Designing a minibinder against the Dicer-like protein 2 dsRNA-binding fold

How can a small helical protein cover a greasy patch without stranding the polar groups around it? That is the problem posed by this site on the dsRNA-binding fold domain of Dicer-like protein 2 from Coccidioides immitis. A loop and the helix that follows it present aromatic and aliphatic side chains, interspersed with charges and exposed backbone. Burying nonpolar surface generally pays, but a polar group that loses its water needs a new partner. All structures and binding outcomes described here are computed rather than measured.

Target sequence: ARNHLSHFCGTLSAEFIATDPEFVLEGDDTTGFSAKVILPSFLDPKLREFRGILLWKTEKMAKRDASFQAYVALYEAGLVNDYLMPAHHHIDDE

Starting binder, 80 residues: PSAIVVQLENLPGMLMFELNRLQNSKDYDEVEEFLDEFEDLLKKEEKIVKKSGDPEKEAALAIIKRMRGMLKDFRRARSN

Structure prediction before any mutation:
């Protein structure tokens, strides 16, 4: 299976020219970092804010966690297509 | 399912997403930093799971073991 997430991120950015996602960082070097991502306001209010699920050593990883949670929620809401998640192919017996 | 297993079940998807993005990266420092931090996280989570007494401890450890395998395979593939 091939993961098309990098392509989707570039495509999504082009389609939402008006506003980039915003990040709010919490924590410190001692306790670890977590992030919240805030998506553009034109999206459904239920799809605007997503928190990462773990504490990470760096802010960069915290942002990746939050971004992945947002991606999953958008996918479950039907806003991204199957070719970005090829695991939806029929049992891989093509 | 326990809270720790729910958190851990999300991570293999995130790991696969990031490894796919990084597989052709020429930013070797970024790749190494990602791998090291993810491995450090797995060590931390394993300690928490083992100390927790969680009834789903073995399921959680299996998820961690799977991710360690993914990281090992990724490092091997890039070194070839």
């Amino acid at each position: 299976a091939r993961n098309h997430l990098s392509h989707f991120c570039g495509t999504l950015s082009a389609e939402f020219i008006a506003t980039d996602p915003e990040f709010v960082l919490e924590g410190d070097d001692t306790t670890g970092f977590s992030a919240k991502v805030i998506l553009p306001s034109f999206l459904d209010p239920k799809l605007r804010e997503f928190r990462g699920i773990l504490l990470w050593k760096t802010e960069k990883m915290a942002k990746r966690d939050a971004s992945f949670q947002a991606y999953v929620a958008l996918y479950e809401a039907g806003l991204v297509n199957d070719y970005l998640m090829p695991a939806h192919h029929h049992i891989d017996d093509e | 399912p326990s809270a720790i297993v729910v958190q851990l079940e999300n991570l293999p998807g995130m790991l696969m997403f990031e490894l796919n993005r990084l597989q052709n990266s020429k930013d070797y420092d970024e790749v190494e930093e990602f791998l090291d931090e993810f491995e450090d996280l797995l060590k931390k989570e394993e300690k928490i799971v083992k100390k927790s007494g969680d009834p789903e401890k073995e399921a959680a450890l299996a998820i961690i073991k799977r991710m360690r395998g993914m990281l090992k395979d990724f490092r091997r593939a890039r070194s070839n």

The starting binder meets the site with two helices. From helix 1, binder L11 rests on target L54, while binder M14 lies among target W56, R64, D65 and F68. From helix 2, binder F34, F38 and L41 add nonpolar contacts, binder E37 hydrogen-bonds to the target loop, and binder E30 and D40 pair with positive charges. Each mutant is built on and compared with the best design so far, called the template.

Mutant 1. With Q7M+M14F+M16A, the binder is predicted to hold the target more firmly. All three positions are in helix 1. Binder Q7 hydrogen-bonds to the backbone of target I53, whereas M7 lies against target I53 and L54. Binder F14 keeps the methionine's neighbors and also reaches target M61, and position 16 has no stable contact in either form. Fuller nonpolar packing is a plausible explanation, although no single mutation can be credited. This mutant becomes the template.

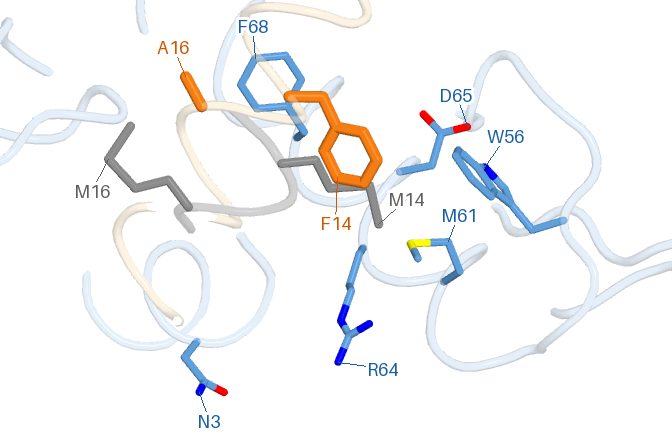
Binder M14F and M16A near target N3, W56, M61, R64, D65 and F68, with old side chains in gray, new ones in orange and target residues in blue. Here and below, any dashes link polar atoms that lie close in one sampled model; only those that persist from model to model count as bonds in the text.

Mutant 2. Applied to the template, F14N+R21K+E37D is predicted to disfavor binding strongly. No reliable bound arrangement emerges, so only the old contacts can guide us. Asparagine puts a small polar group where binder F14 meets the rings of target W56 and F68. Aspartate shortens binder E37, which hydrogen-bonds to the backbone of target K57 and T58 and to the T58 side chain. Lysine at binder 21 retains a positive charge at a position near target R64. Lost packing or lost reach could each be responsible.

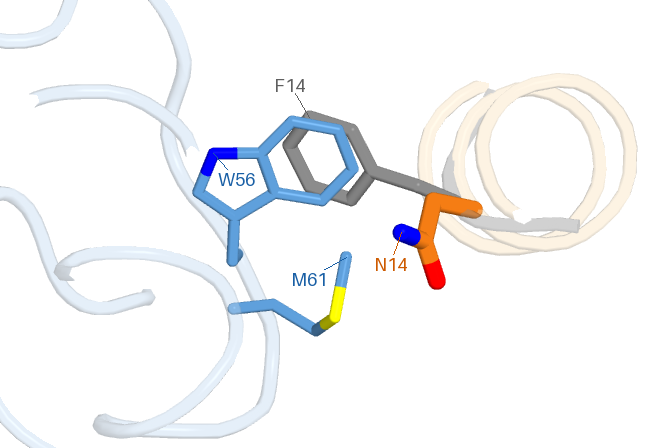
Binder F14N with target W56 and M61, the old binder superimposed on the new pose.

Mutant 3. Compared with the template, E37W produces far looser predicted binding. The new contacts are unknown because the binder cannot be placed with confidence. Besides making its hydrogen bonds, binder E37 nestles against target W56, K57, T58 and M61. Tryptophan is much bulkier and cannot accept hydrogen bonds as a carboxylate does, so this single mutation suggests that extra nonpolar surface is no substitute for a polar fit to the loop.

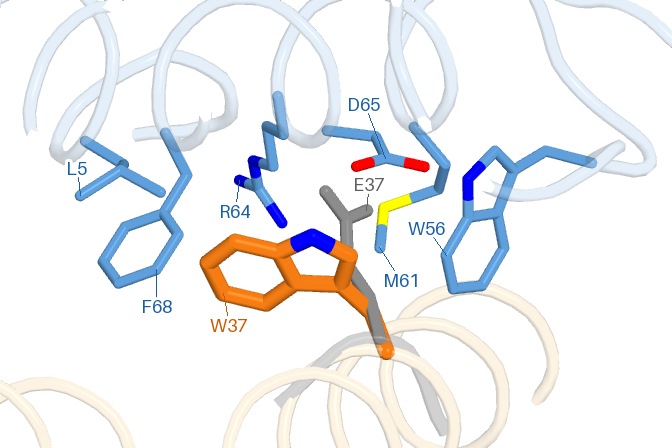
Binder E37W with target L5, W56, M61, R64, D65 and F68, the old binder overlaid on the new pose.

Mutant 4. What F17M+N20W+E37Q does to modelled binding is reduce it sharply, leaving no trustworthy pose. In the template, binder F17 in helix 1 touches target A1, H4, F68 and M85, and nearby binder N20 hydrogen-bonds to target H88 and the A87 backbone. Glutamine at binder 37 preserves length but removes the charge and exchanges an acceptor oxygen for a donor group. That may suit the loop poorly, though the other two mutations could also account for the loss.

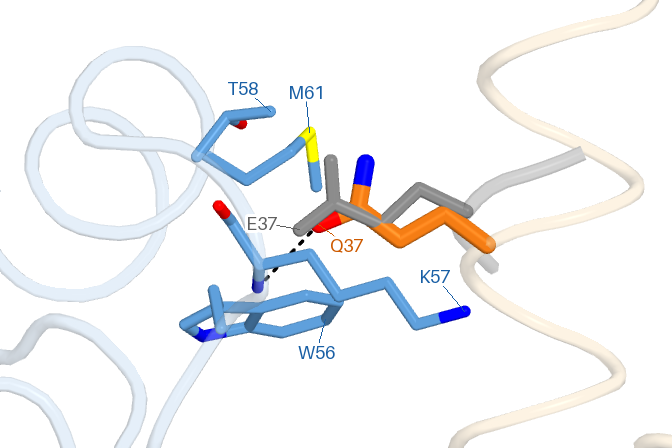
Binder E37Q beside target W56, K57, T58 and M61.

Mutant 5. For E18L+R21K+E37D, the computed result is a large loss of binding relative to the template. Again the complex is too uncertain to interpret. Binder E18 in helix 1 forms a salt bridge with target R64 and a hydrogen bond to the backbone of target A1, and leucine can make neither. Every mutant so far that alters binder E37 fares badly, which casts suspicion on the shorter aspartate without isolating its effect.

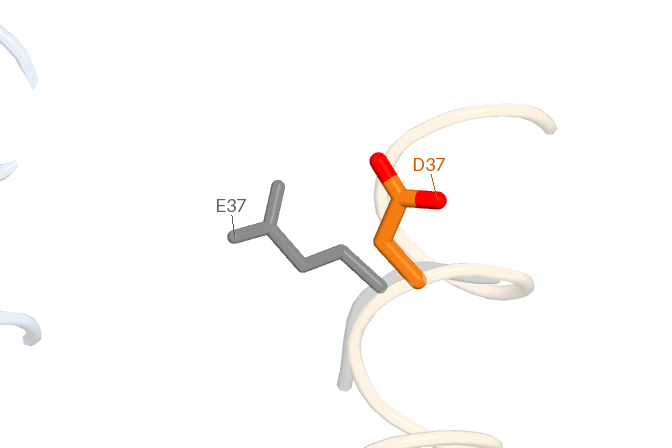
Binder E37D, with the old binder superimposed on the new pose and no target residue near enough to draw.

Mutant 6. All told, the R21A mutant is predicted to bind about as well as the template. Alanine removes a positive charge near target R64 and only grazes target H4. Elsewhere, binder E30 gains a salt bridge to target K60 and binder F17 reaches target L84, but binder N10 loses its contacts with target I53 and Q69. Relieving repulsion looks attractive, yet here the repulsion may be weak or the gains and losses may cancel. The mutation is not kept.

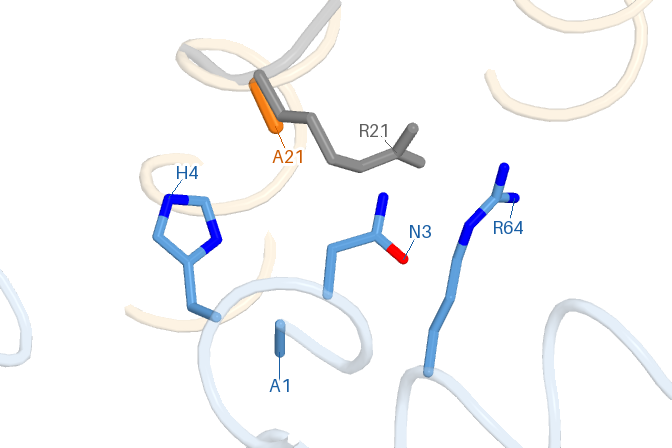
Binder R21A near target A1, N3, H4 and R64.

Mutant 7. With F14L+R21A+K50R, the binder is expected to hold the target about as firmly as before. Binder L14 still meets target W56, D65 and F68 but no longer M61 or R64. Position 50 in helix 2 has no stable contact either way. Binder E30 gains a salt bridge to target K60 while binder D40 loses its own to target K57. Leucine appears tolerable in this combination, perhaps because it still covers the aromatic patch. The template is unchanged.

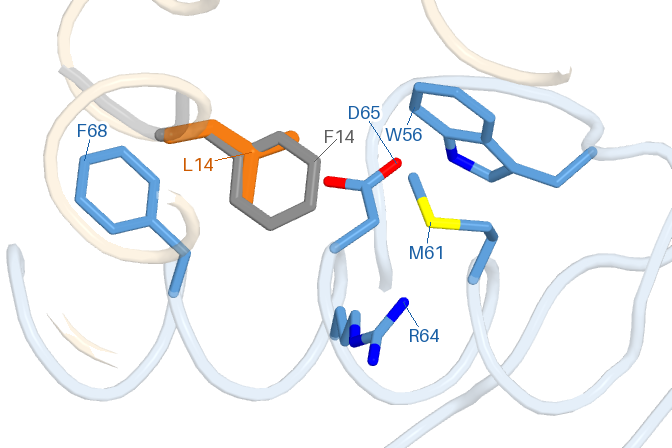
Binder F14L among target W56, M61, R64, D65 and F68.

Mutant 8. Applied to the template, M7L+F14M+Q23A disfavors binding in the model. Binder L7 keeps the contacts with target I53 and L54, but M14 gives up target M61, and A23 in helix 1 cannot make glutamine's hydrogen bond to target H88. Binder N10 also loses its bond to target Q69. New contacts, from binder F17 to target L84 and binder R21 to target R2, apparently do not compensate.

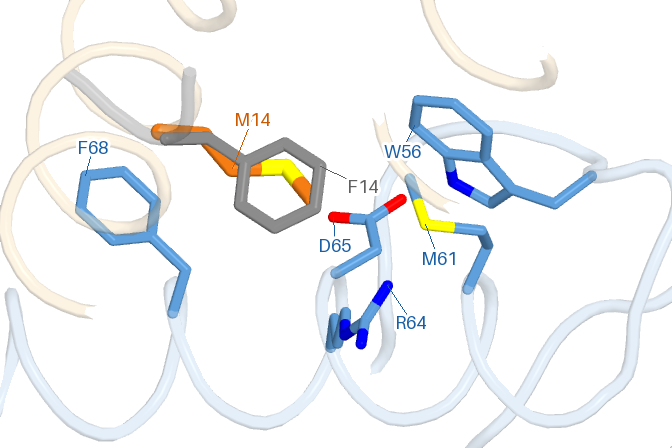
Binder F14M among target W56, M61, R64, D65 and F68.

Mutant 9. Compared with the template, F14M+N20A+D29Q produces looser predicted binding. Binder M14 again misses target M61, and A20 drops the hydrogen bonds to target A87 and H88. Binder F17 trades target H4 for L84, while position 29 in helix 2 makes no lasting contact. Both mutants that restore methionine fare worse, but both also lose a bond to target H88. Since leucine misses target M61 without an overall penalty, that contact alone is an unlikely explanation; methionine's greater flexibility may matter.

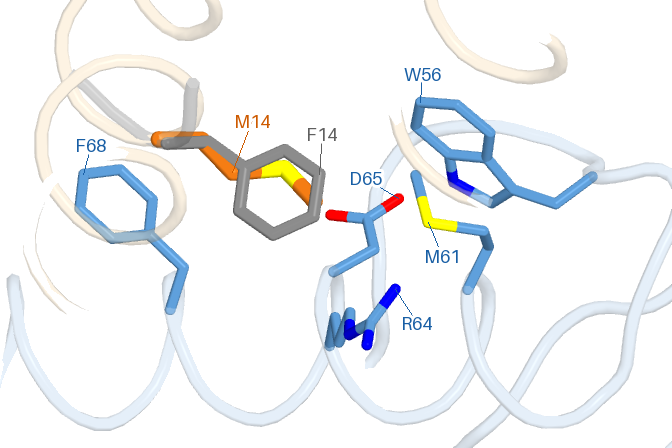
Binder F14M in this mutant, with target W56, M61, R64, D65 and F68.

Mutant 10. What M7I does to predicted binding is improve it. Binder M7 lies against target I53 and L54, whereas I7 has no persistent contact in this model, and neighboring binder V6 meets target L54 instead. The stiffer, branched side chain may alter how this end of helix 1 sits, but the contacts do not clearly explain the gain. This mutant becomes the template.

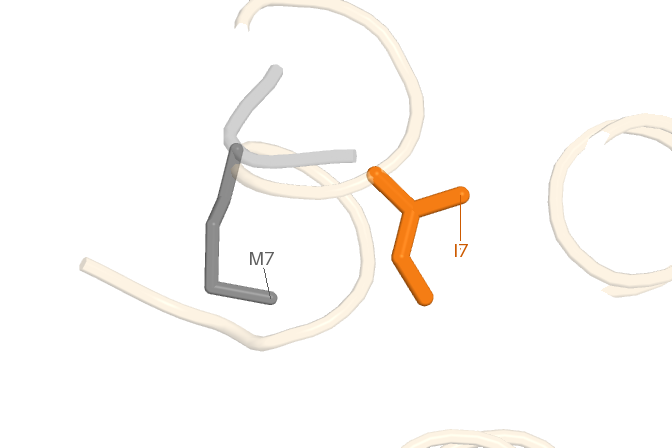
Binder M7I, with the old binder overlaid on the new pose and no target residue within drawing range.

Mutant 11. For G13V+A16Q+N20Y, the computed result is a loss of binding relative to the template. Each new side chain on helix 1 finds a partner: V13 meets target F68 and H90, Q16 hydrogen-bonds to target H89, and Y20 rests on target L84. In the current template these positions offer only a glancing contact, from binder G13 to target F68. Binder I7 also takes over target L54 from V6, but binder N10 loses target I53 and Q69. The added bulk may disturb the existing fit, a reminder that new contacts can come at a cost.

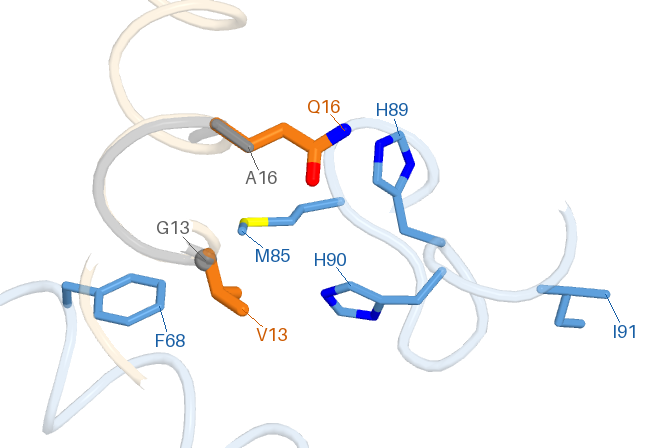
Binder G13V and A16Q near target F68, M85, H89, H90 and I91.

Mutant 12. All told, the E18Y mutant is predicted to bind far more weakly, and no dependable pose is found. In the template, binder E18 lies against target R64 and hydrogen-bonds to the backbone of target A1. A bulky, neutral ring may fit this spot poorly, and it removes a negative charge beside the arginine. Here the loss can be assigned to one mutation, although the mechanism remains an inference.

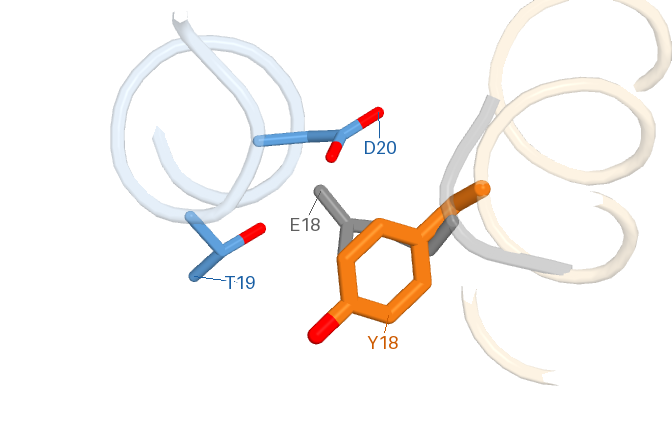
Binder E18Y with target T19 and D20, the old binder superimposed on the new pose.

Mutant 13. With P12R+E32S+E45Q, the binder is predicted to hold the target more firmly. Binder positions 12 and 32 make no stable contact before or after, and position 45 only brushes target L54. Binder L11 gains contact with target W56 as binder V6 leaves target L54. Direct contacts of the mutated residues do not explain the gain. Replacing a proline may regularize helix 1, but the two helix 2 mutations could also contribute. All three pass into the new template.

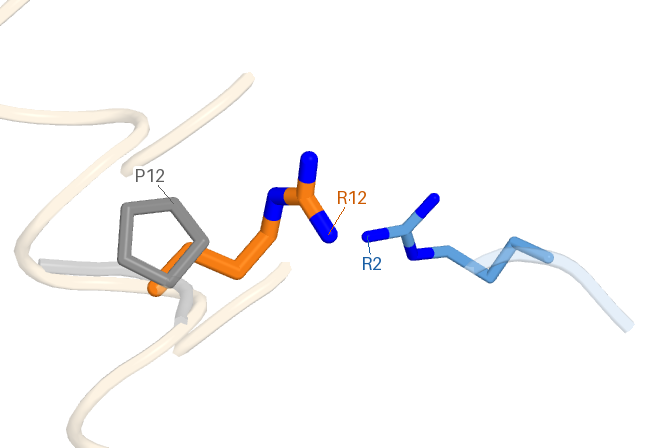
Binder P12R with target R2, the old binder overlaid on the new pose.

Mutant 14. Applied to the template, I7M+R21A+Q45E is roughly neutral for predicted binding. Binder I7 does touch target L54 in this template, and M7 does likewise. Binder A21 skims target H4, and position 45 still only brushes target L54. The pose shifts, letting binder E9 and R12 hydrogen-bond to target H88. These bonds might offset the return to methionine, but the effects cannot be separated. The template stays.

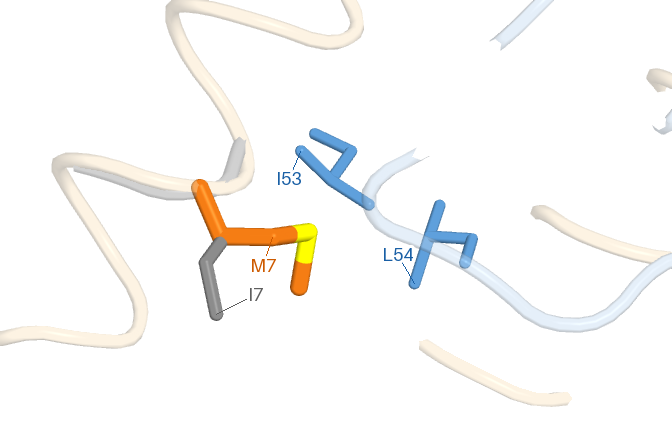
Binder I7M beside target I53 and L54, the old binder superimposed on the new pose.

Mutant 15. Compared with the template, R12N produces about equivalent predicted binding. Neither side chain engages the target consistently, and new contacts from binder F17, N24 and L41 to target H4, D93 and L54, respectively, bring no clear benefit. Arginine itself therefore seems unnecessary, which is compatible with a benefit from removing proline but does not prove one. The template keeps R12.

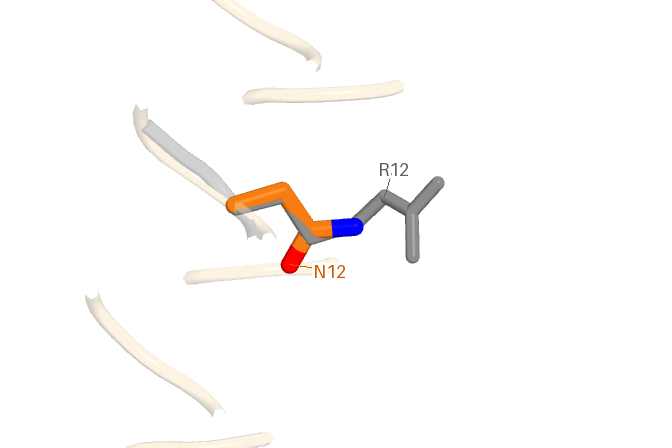
Binder R12N, with the old binder overlaid on the new pose and no target residue close enough to show.

The best design overall is mutant 13, which carries Q7I+P12R+M14F+M16A+E32S+E45Q relative to the start. It is predicted to bind far better than the starting binder, and its interface is modelled with confidence.

Final sequence: PSAIVVILENLRGFLAFELNRLQNSKDYDEVSEFLDEFEDLLKKQEKIVKKSGDPEKEAALAIIKRMRGMLKDFRRARSN

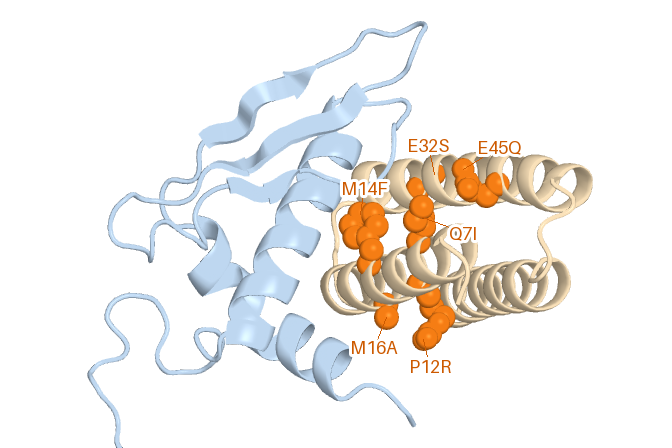
The whole final complex, with the target in pale blue, the binder in pale orange and side chains that differ from the start as orange spheres.

For this target, the predictions favor a nonpolar face supported by well-placed polar groups. At its center, binder F14 meets target W56, M61, R64, D65 and F68; leucine appears tolerable there, while designs with methionine fare worse. Around it, binder I7 and L11 cover target L54, and binder L11, F38 and L41 gather on target W56. Binder F17 meets target F68 and Y71, and binder F34 meets target M61 and R64. Of these surrounding positions, only 7 is tested alone, with isoleucine preferred to methionine.

Among polar groups, the predictions favor glutamate at binder 37 to hydrogen-bond with the target loop at K57 and T58. They also favor keeping binder E18, even though it is not among the final model's steady contacts. Binder N10 and E30, neither of them varied, supply an amide for target Q69 and an acid for target R64. The changes to avoid are replacing E37 or E18, making position 14 small and polar, and enlarging positions 13, 16 and 20 together, with the last two cautions resting only on combined mutations.